# Fitting a two-helix minibinder to a jujube protein

A tryptophan sits in a helix of the UPF0481 protein At3g47200-like from Ziziphus jujuba, offering its broad aromatic ring to whatever docks beside it. That protein is our target, and the binder is a 69-residue design with two helices. Every structure and outcome here is computed, and none has been checked by experiment.

Target sequence: MGEKKACPDEAIIIDIPEDLEPDLNSTCWIHRVPRKLRQVHEAAYTPQLISIGPLHYDEPKLNAMEQHKTKYHDQFWKRDFSKHIRENDIRDFIEEGARRERIWCSYAGSFELMNNRDMFFRVILRDVSFIFELFLRSYEHVLDNNDKPEEMKKDIQDYILRTPWLRKAVELDLIMLENQLSYFIFTELFDFILKKQPENQGNMNIPPYLSKHWKESESHDFFIRITCEFFIDYYRNGKATIKKPGEVELQQLNKIKHFTDLNKFAFSDDLL

Starting binder: MSLRSYFRFRLFLRLEAIKEMEEHLKEELEELDEDDDDDEEPPEEAKLAKELLKRFKKIKKDLKKALKR

Predicted complex (target, then binder):
Amino acid sequence: MGEKKACPDEAIIIDIPEDLEPDLNSTCWIHRVPRKLRQVHEAAYTPQLISIGPLHYDEPKLNAMEQHKTKYHDQFWKRDFSKHIRENDIRDFIEEGARRERIWCSYAGSFELMNNRDMFFRVILRDVSFIFELFLRSYEHVLDNNDKPEEMKKDIQDYILRTPWLRKAVELDLIMLENQLSYFIFTELFDFILKKQPENQGNMNIPPYLSKHWKESESHDFFIRITCEFFIDYYRNGKATIKKPGEVELQQLNKIKHFTDLNKFAFSDDLL
Amino acid sequence: MSLRSYFRFRLFLRLEAIKEMEEHLKEELEELDEDDDDDEEPPEEAKLAKELLKRFKKIKKDLKKALKR
């Protein structure tokens, strides 16, 4: 006997893209985990601490980090290279017609924020800014301690990053498929911010580690580098040493669609 | 990579990360209990850590079952 038939009396609960609706275009790659897998192990596939993006927005169990996201957002927009940018300029950038459609089309299904454009913008802005600030703090700490003897290394002061269980919990949630923003949002917004520098003050506001990329941002994506540095311990089984990706790895990484795609770092092409 | 292999690999990575995080949570909660055995309300951080430990213990159990199949 082959497959069991789906009868009206025995409804199949599979109603999400599994193998049945592969007609999604190449831009619809953020989706809920297939229902059969999700039903068995829902908590394994969903965020437990922090919500990023629209799919788990406003869930009560994820509210603990909302105030922290606001604090990180506020600090990011106080940085010398970002503080002069007005919110209306950011809104115009994100809500530009083609970009808005790309953001919406990144999700395979519907979600409640689709009907509230202002709240959707605020969720994106808050969550992207939180990630920018978190990744920058992590990267700056690595740079400050790079190649120093252990006795000269300074402890990180950031609330999340100094608290190992909290850092790991945030890290775990940031790579959940249902907890994603499309990667291009990060790179395009970061590039927008860097290009908004006043010409007569360009390098004065830019941190030294960023300045060589500021005018060459299209050739080397600084954001992909700090992303890799943030997640490297997760994929390298907790090694303390931070290693830089090579040029070949950077080329492959520029093709990711979201942070979940970073899995390709953990395995050679032989495994894939 | 097949869809099944992809999700199994992700479960494996999550299980290993949860084991590490659980150890850090237990250590943090032991330190807080030593300082907070008075009548004081526990700090919000301690409440969050206890809640996460409870959630992750359940997830760890479910993940171990899933990976044995």

The tryptophan is target W165, and both binder helices meet it in the starting model. Helix 1 also runs past target L172 and Y234, while helix 2 lies along target Q48 and L49. Each trial mutates the parent sequence, meaning the best design so far.

## Trial 1: A49->L

Q: Binder A49, in helix 2, rests against target W165. Does A49->L cost us anything in binding?

A: Yes, predicted binding falls steeply, and the parent sequence stays. The variant cannot be placed reliably on the target. Leucine is often a good partner for an aromatic ring, but this spot probably has room for little more than alanine's methyl group.

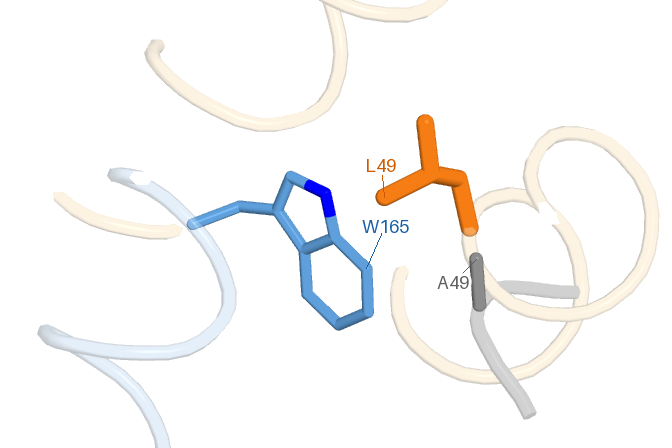
A49->L beside target W165, with the old side chain in gray, the new one in orange and the target in blue. In every panel, a dashed line is a polar contact in that particular model; the text counts only contacts that most of the models share.

## Trial 2: L25->Y

Q: Binder L25 meets target W165 from helix 1. Is L25->Y positive, negative or null for affinity?

A: Negative, the prediction says, so leucine stays. No dependable binding arrangement emerges. Tyrosine's rigid ring and polar tip may fit poorly where leucine lay against the tryptophan.

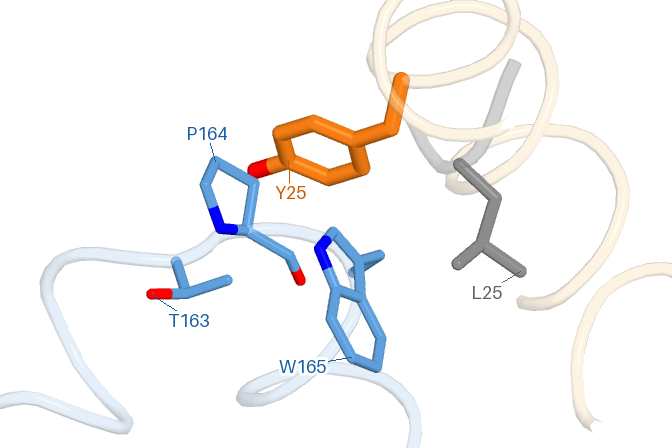
L25->Y, overlaid on the parent's pose, near target T163, P164 and W165.

## Trial 3: F9->T/L25->V

Q: In helix 1, binder F9 touches target F267, and L25 touches target W165. Any binding benefit from F9->T/L25->V?

A: None. The pair is a large predicted liability and is dropped. The binder's placement becomes uncertain. Both replacements are smaller and branch close to the backbone, which could cost hydrophobic contact and helix stability, but their effects cannot be separated.

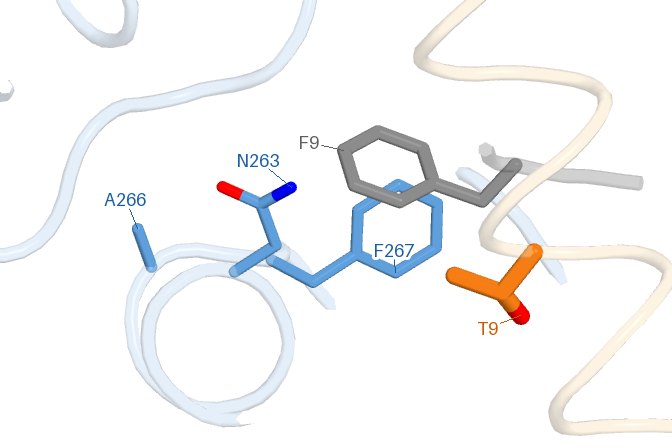
F9->T with target N263, A266 and F267.

## Trial 4: F56->Y

Q: Binder F56, in helix 2, lies against target Q48. If we introduce F56->Y, what happens to binding?

A: Predicted binding increases, and Y56 joins the parent sequence. The ring still meets Q48, which binder L52 now touches too, while binder L13 loses contact with target Y234. A hydroxyl may suit the polar surroundings of a glutamine, although no new hydrogen bond appears.

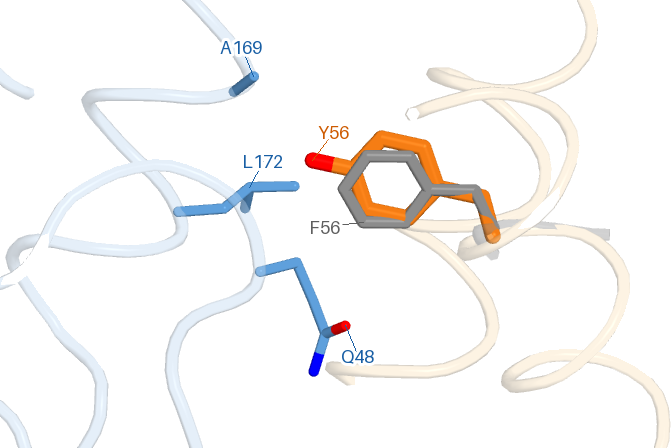
F56->Y among target Q48, A169 and L172.

## Trial 5: R55->K

Q: Binder R55, in helix 2, hydrogen-bonds to the backbone of target Q48 and K61 and leans on K61. Does R55->K cost any binding?

A: Yes, modelled binding weakens, so arginine stays. Lysine touches Q48 and keeps that bond but loses K61. Binder R14 also loses its bond to the backbone of target T46, and binder L52 parts from Q48. Charge alone seems insufficient: arginine's forked tip can bridge backbone oxygens that lysine's amine probably cannot span.

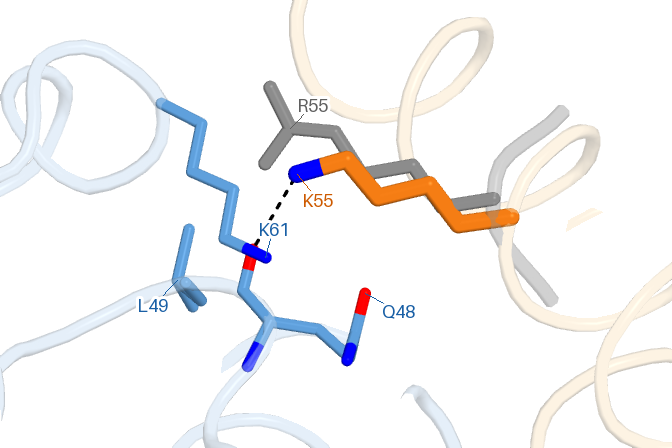
R55->K alongside target Q48, L49 and K61.

## Trial 6: L52->M

Q: Binder L52, in helix 2, nestles among target Q48, L49 and W165. How does L52->M rate for affinity: positive, negative or null?

A: Null, by prediction, and the parent sequence is unchanged. Methionine reaches the same residues, though binder M21 slips off target L172. A flexible hydrophobic side chain of similar size apparently does the same job.

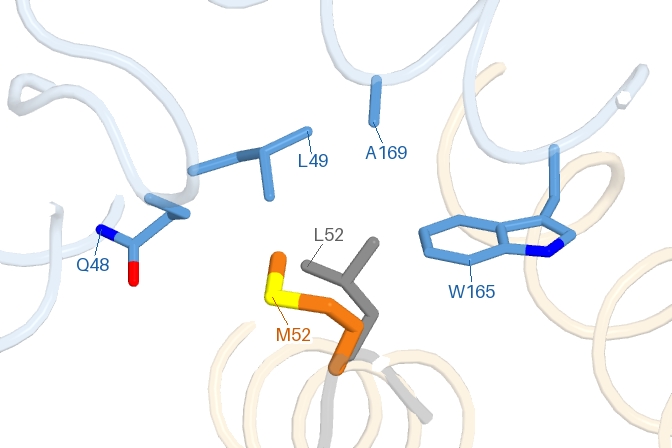
L52->M amid target Q48, L49, W165 and A169.

## Trial 7: E45->W

Q: Binder E45, in helix 2, only grazes target Y159, T163 and W165. Any benefit from E45->W?

A: No predicted benefit and no harm, so glutamate stays. The new ring settles against W165 and binder M1 reaches target F267, but binder M21 loses target L172. The gains and the loss may cancel.

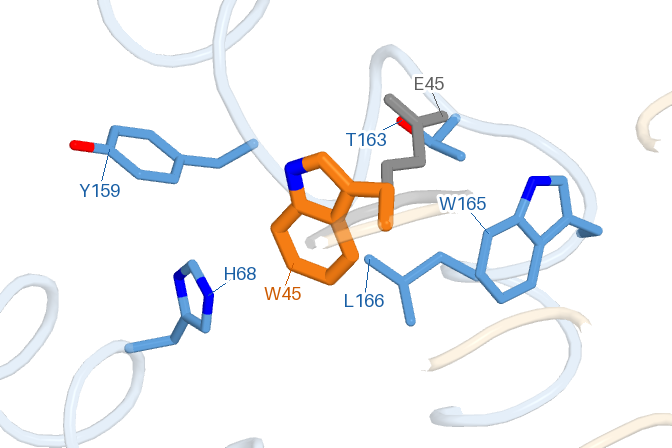
E45->W near target Y159, T163 and W165.

## Trial 8: A17->L

Q: Binder A17, in helix 1, just brushes target L172. Suppose we introduce A17->L: what happens to binding?

A: Computed binding increases, and L17 enters the parent sequence. Leucine makes firm contact with L172, and binder R10 gains hydrogen bonds to target Y234 and N263. The larger side chain probably fills hydrophobic space that alanine leaves empty.

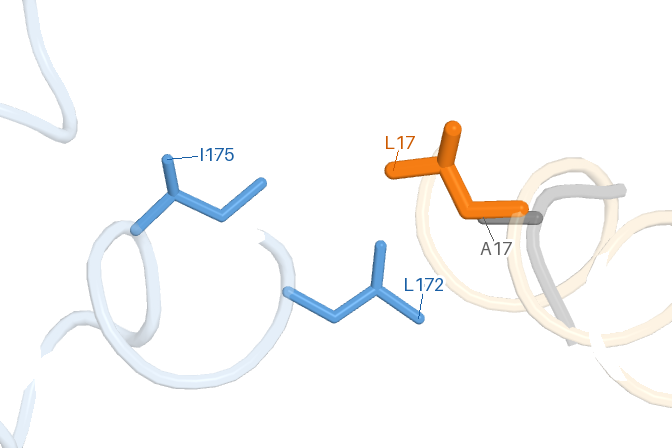
A17->L facing target L172 and I175.

## Trial 9: L13->M/L52->M

Q: Binder L13, in helix 1, skims target Y234, N237 and N263, while L52 contacts target Q48, L49 and W165. Does L13->M/L52->M cost us anything?

A: Yes, predicted binding declines, and both leucines stay. M52 keeps the same partners, M13 meets target F267, and binder L63 picks up target A44. Since L52->M alone is neutral in an earlier parent sequence, suspicion falls on position 13 or the combination. The contacts do not explain the loss.

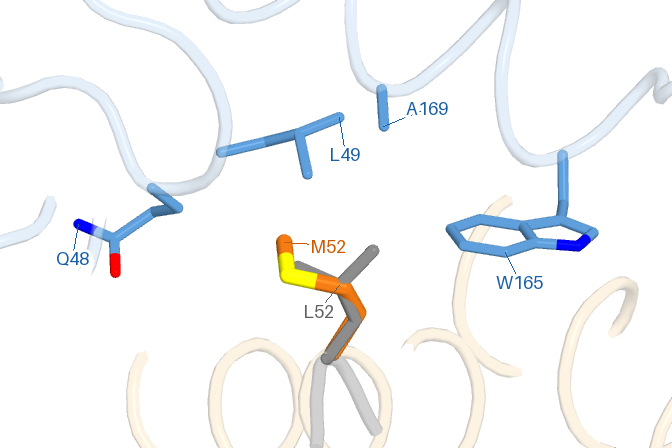
L52->M with target Q48, L49, W165 and A169.

## Trial 10: H24->D/D62->S

Q: Binder H24, in helix 1, lightly touches target W165, and D62, in helix 2, grazes target H41. Is H24->D/D62->S positive, negative or null for affinity?

A: Negative in the model, so neither mutation is kept. D24 forms salt bridges with target K168 and K239, and S62 hydrogen-bonds to H41, yet binder R10 loses its bonds to target Y234 and N263. Polar groups must shed water to pair up, so the new bonds may not repay what is lost.

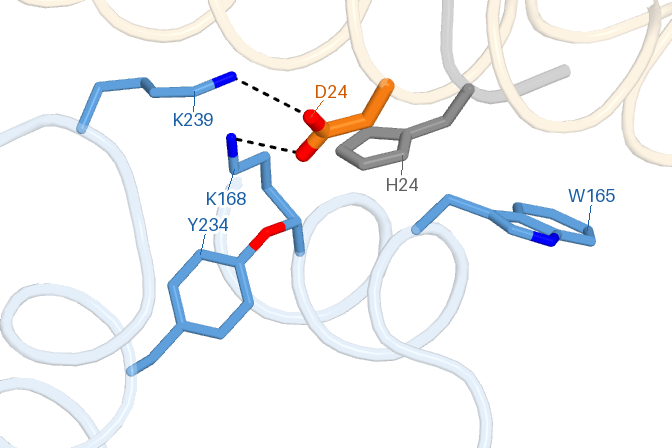
H24->D among target W165, K168, Y234 and K239.

## Trial 11: E28->Q

Q: Binder E28, in helix 1, sits against target W165. Does binding benefit from E28->Q?

A: No, it is a predicted liability, and glutamate stays. Glutamine still touches W165, as binder H24 now does, while binder F7 loses target L177. The negative charge may help near the target's lysines or within the binder itself, but the contacts give no clear answer.

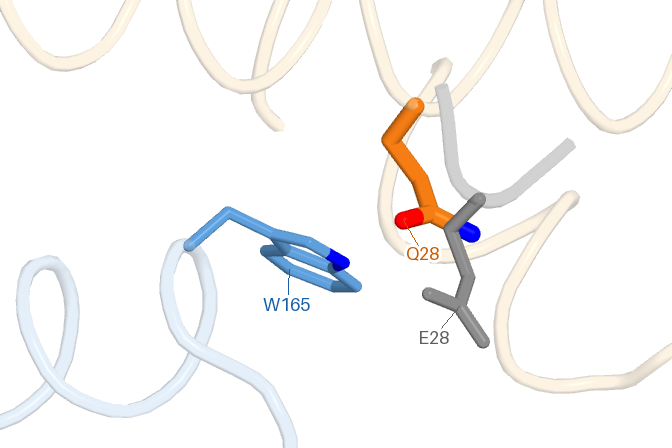
E28->Q next to target W165.

## Trial 12: L17->V/A66->L

Q: Binder L17 contacts target L172, while A66, late in helix 2, has no stable partner. What happens to binding with L17->V/A66->L?

A: It is predicted to increase, and both mutations pass into the parent sequence. The binder shifts: V17 touches target L172, Y234 and N237, and L66 reaches target H41 and Y45. Binder Y6 gains target N263 and K264, and F9 gains target A240, while F7 leaves target V33, P34 and L37. Leucine may anchor the helix end while valine suits the new seating, but neither can be credited alone.

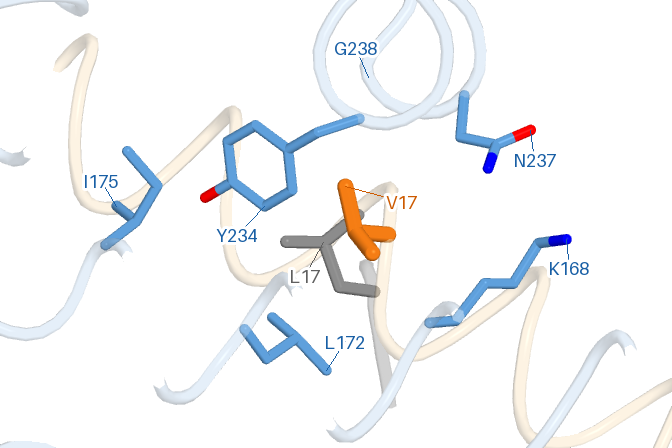
L17->V near target L172, Y234 and N237.

## Trial 13: V17->A/R55->D

Q: Binder V17 meets target L172, Y234 and N237, and R55 bonds to the backbone of target Q48 and K61. Is there a binding cost to V17->A/R55->D?

A: Yes, a large predicted one, and the parent sequence stands. The binder shifts again, with A17 retaining only L172. D55 forms a salt bridge with K61 but cannot donate arginine's hydrogen bonds. Binder Y6 and F9 also lose contacts. Earlier trials at both positions suggest that each mutation could contribute.

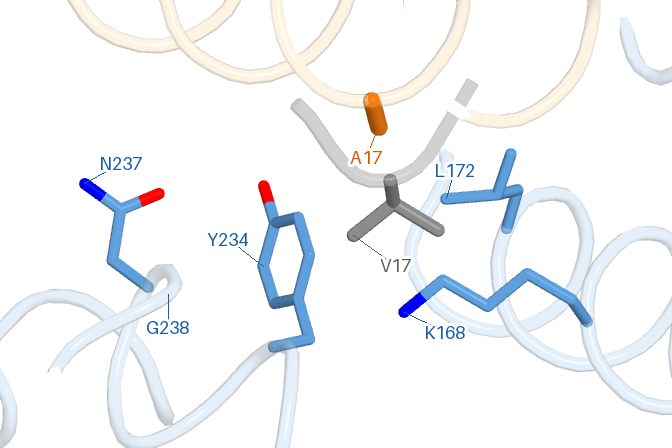
V17->A with target L172, Y234 and N237.

## Trial 14: F7->Y

Q: Binder F7, in helix 1, now has no lasting contact with the target. Does F7->Y rate as positive, negative or null?

A: Null for predicted affinity, so phenylalanine stays. Tyrosine reaches target P17 and L20, but these contacts are perhaps too peripheral to matter.

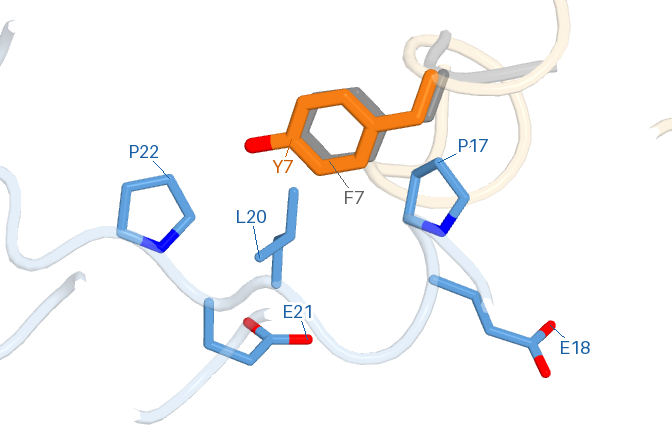
F7->Y beside target P17, L20 and E21.

## Trial 15: R69->L

Q: Binder R69, in the tail after helix 2, has no regular partner on the target. Any binding benefit from R69->L?

A: None. Predicted binding is far worse, and arginine stays. Leucine finds no partner either. Binder D62 and K65 gain target H41 and V17 gains target K168, while binder F9, E20 and M21 lose target L271, K168 and L172, respectively. No local contact explains the drop, though losing a charge could affect the binder's fold or seating.

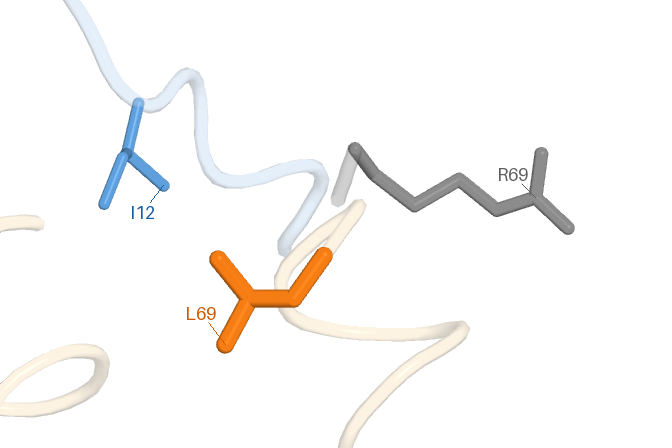
R69->L near target I12, with the old binder overlaid on the new pose.

## Trial 16: L48->H

Q: Binder L48, in helix 2, presses against target L49 and W165. If we introduce L48->H, how does binding respond?

A: Modelled binding decreases sharply, so leucine stays. The binder no longer has a trustworthy placement. Histidine's polar ring is probably a poor match for these hydrophobic neighbors.

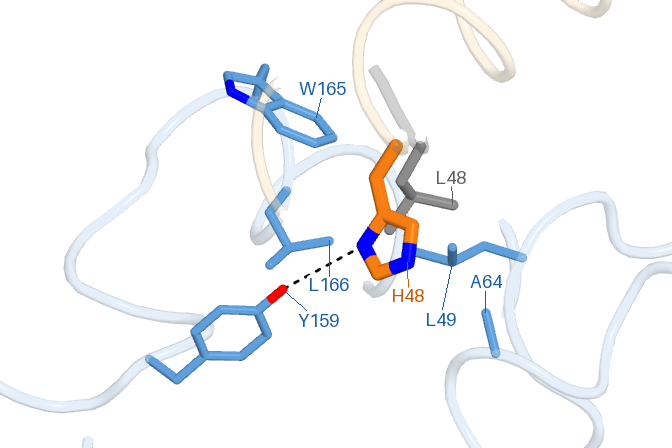
L48->H among target L49, Y159 and W165.

## Trial 17: F7->W

Q: Binder F7 still lacks a consistent target contact. Does F7->W cost us anything?

A: No, predicted binding holds, and the parent sequence is unchanged. Tryptophan finds target Y45, while binder L52 loses target Q48. As with tyrosine, a different aromatic ring here seems to change the contacts without adding value.

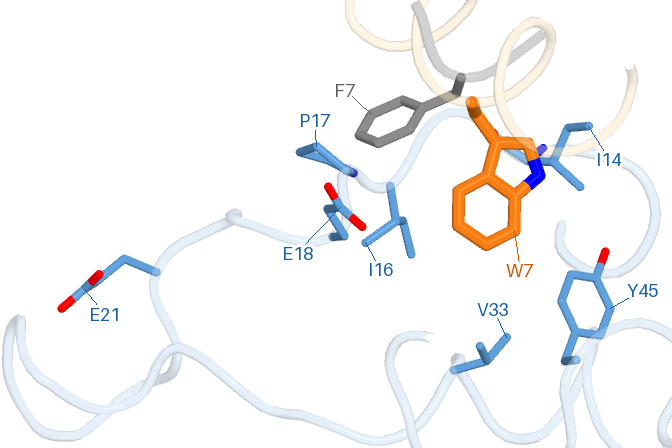
F7->W near target P17, V33 and Y45.

## What this target wants from a binder

The best design comes from trial 12 and carries A17->V/F56->Y/A66->L relative to the start. Its predicted binding is far better than the starting design's, and its interface is modelled with confidence.

Final binder: MSLRSYFRFRLFLRLEVIKEMEEHLKEELEELDEDDDDDEEPPEEAKLAKELLKRYKKIKKDLKKLLKR

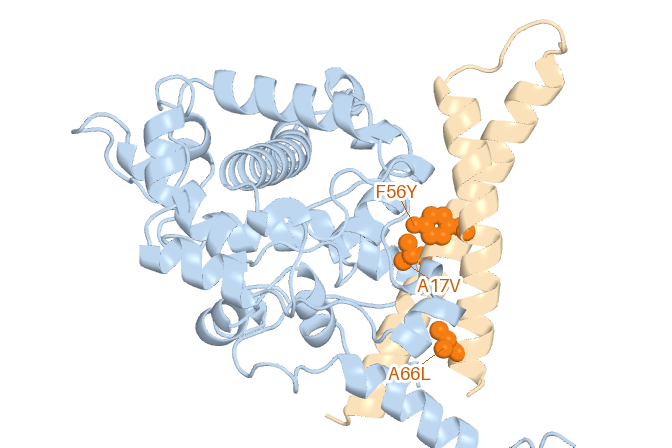
The whole final complex, with the target in pale blue, the binder in pale orange and the side chains that differ from the start as orange spheres.

Around target W165, the predictions favor a snug hydrophobic cradle formed by binder M21, L25, L48, A49 and L52. They prefer alanine at 49, leucine at 25 and 48, and glutamate at nearby 28, while 52 also accepts methionine. Extra bulk at 25 or 49 and a polar ring at 48 are best avoided.

Along target Q48, they favor arginine at binder position 55 to bridge the backbone, with tyrosine at 56. Facing target L172, position 17 does better with a hydrophobic side chain larger than alanine, and valine there paired with leucine at 66, against target H41 and Y45, is the best combination tried.

Larger rings at binder positions 7 and 45 bring no predicted gain, and both variants with new salt bridges fare worse overall. The predictions also favor keeping the terminal R69, even though it has no direct hold on the target.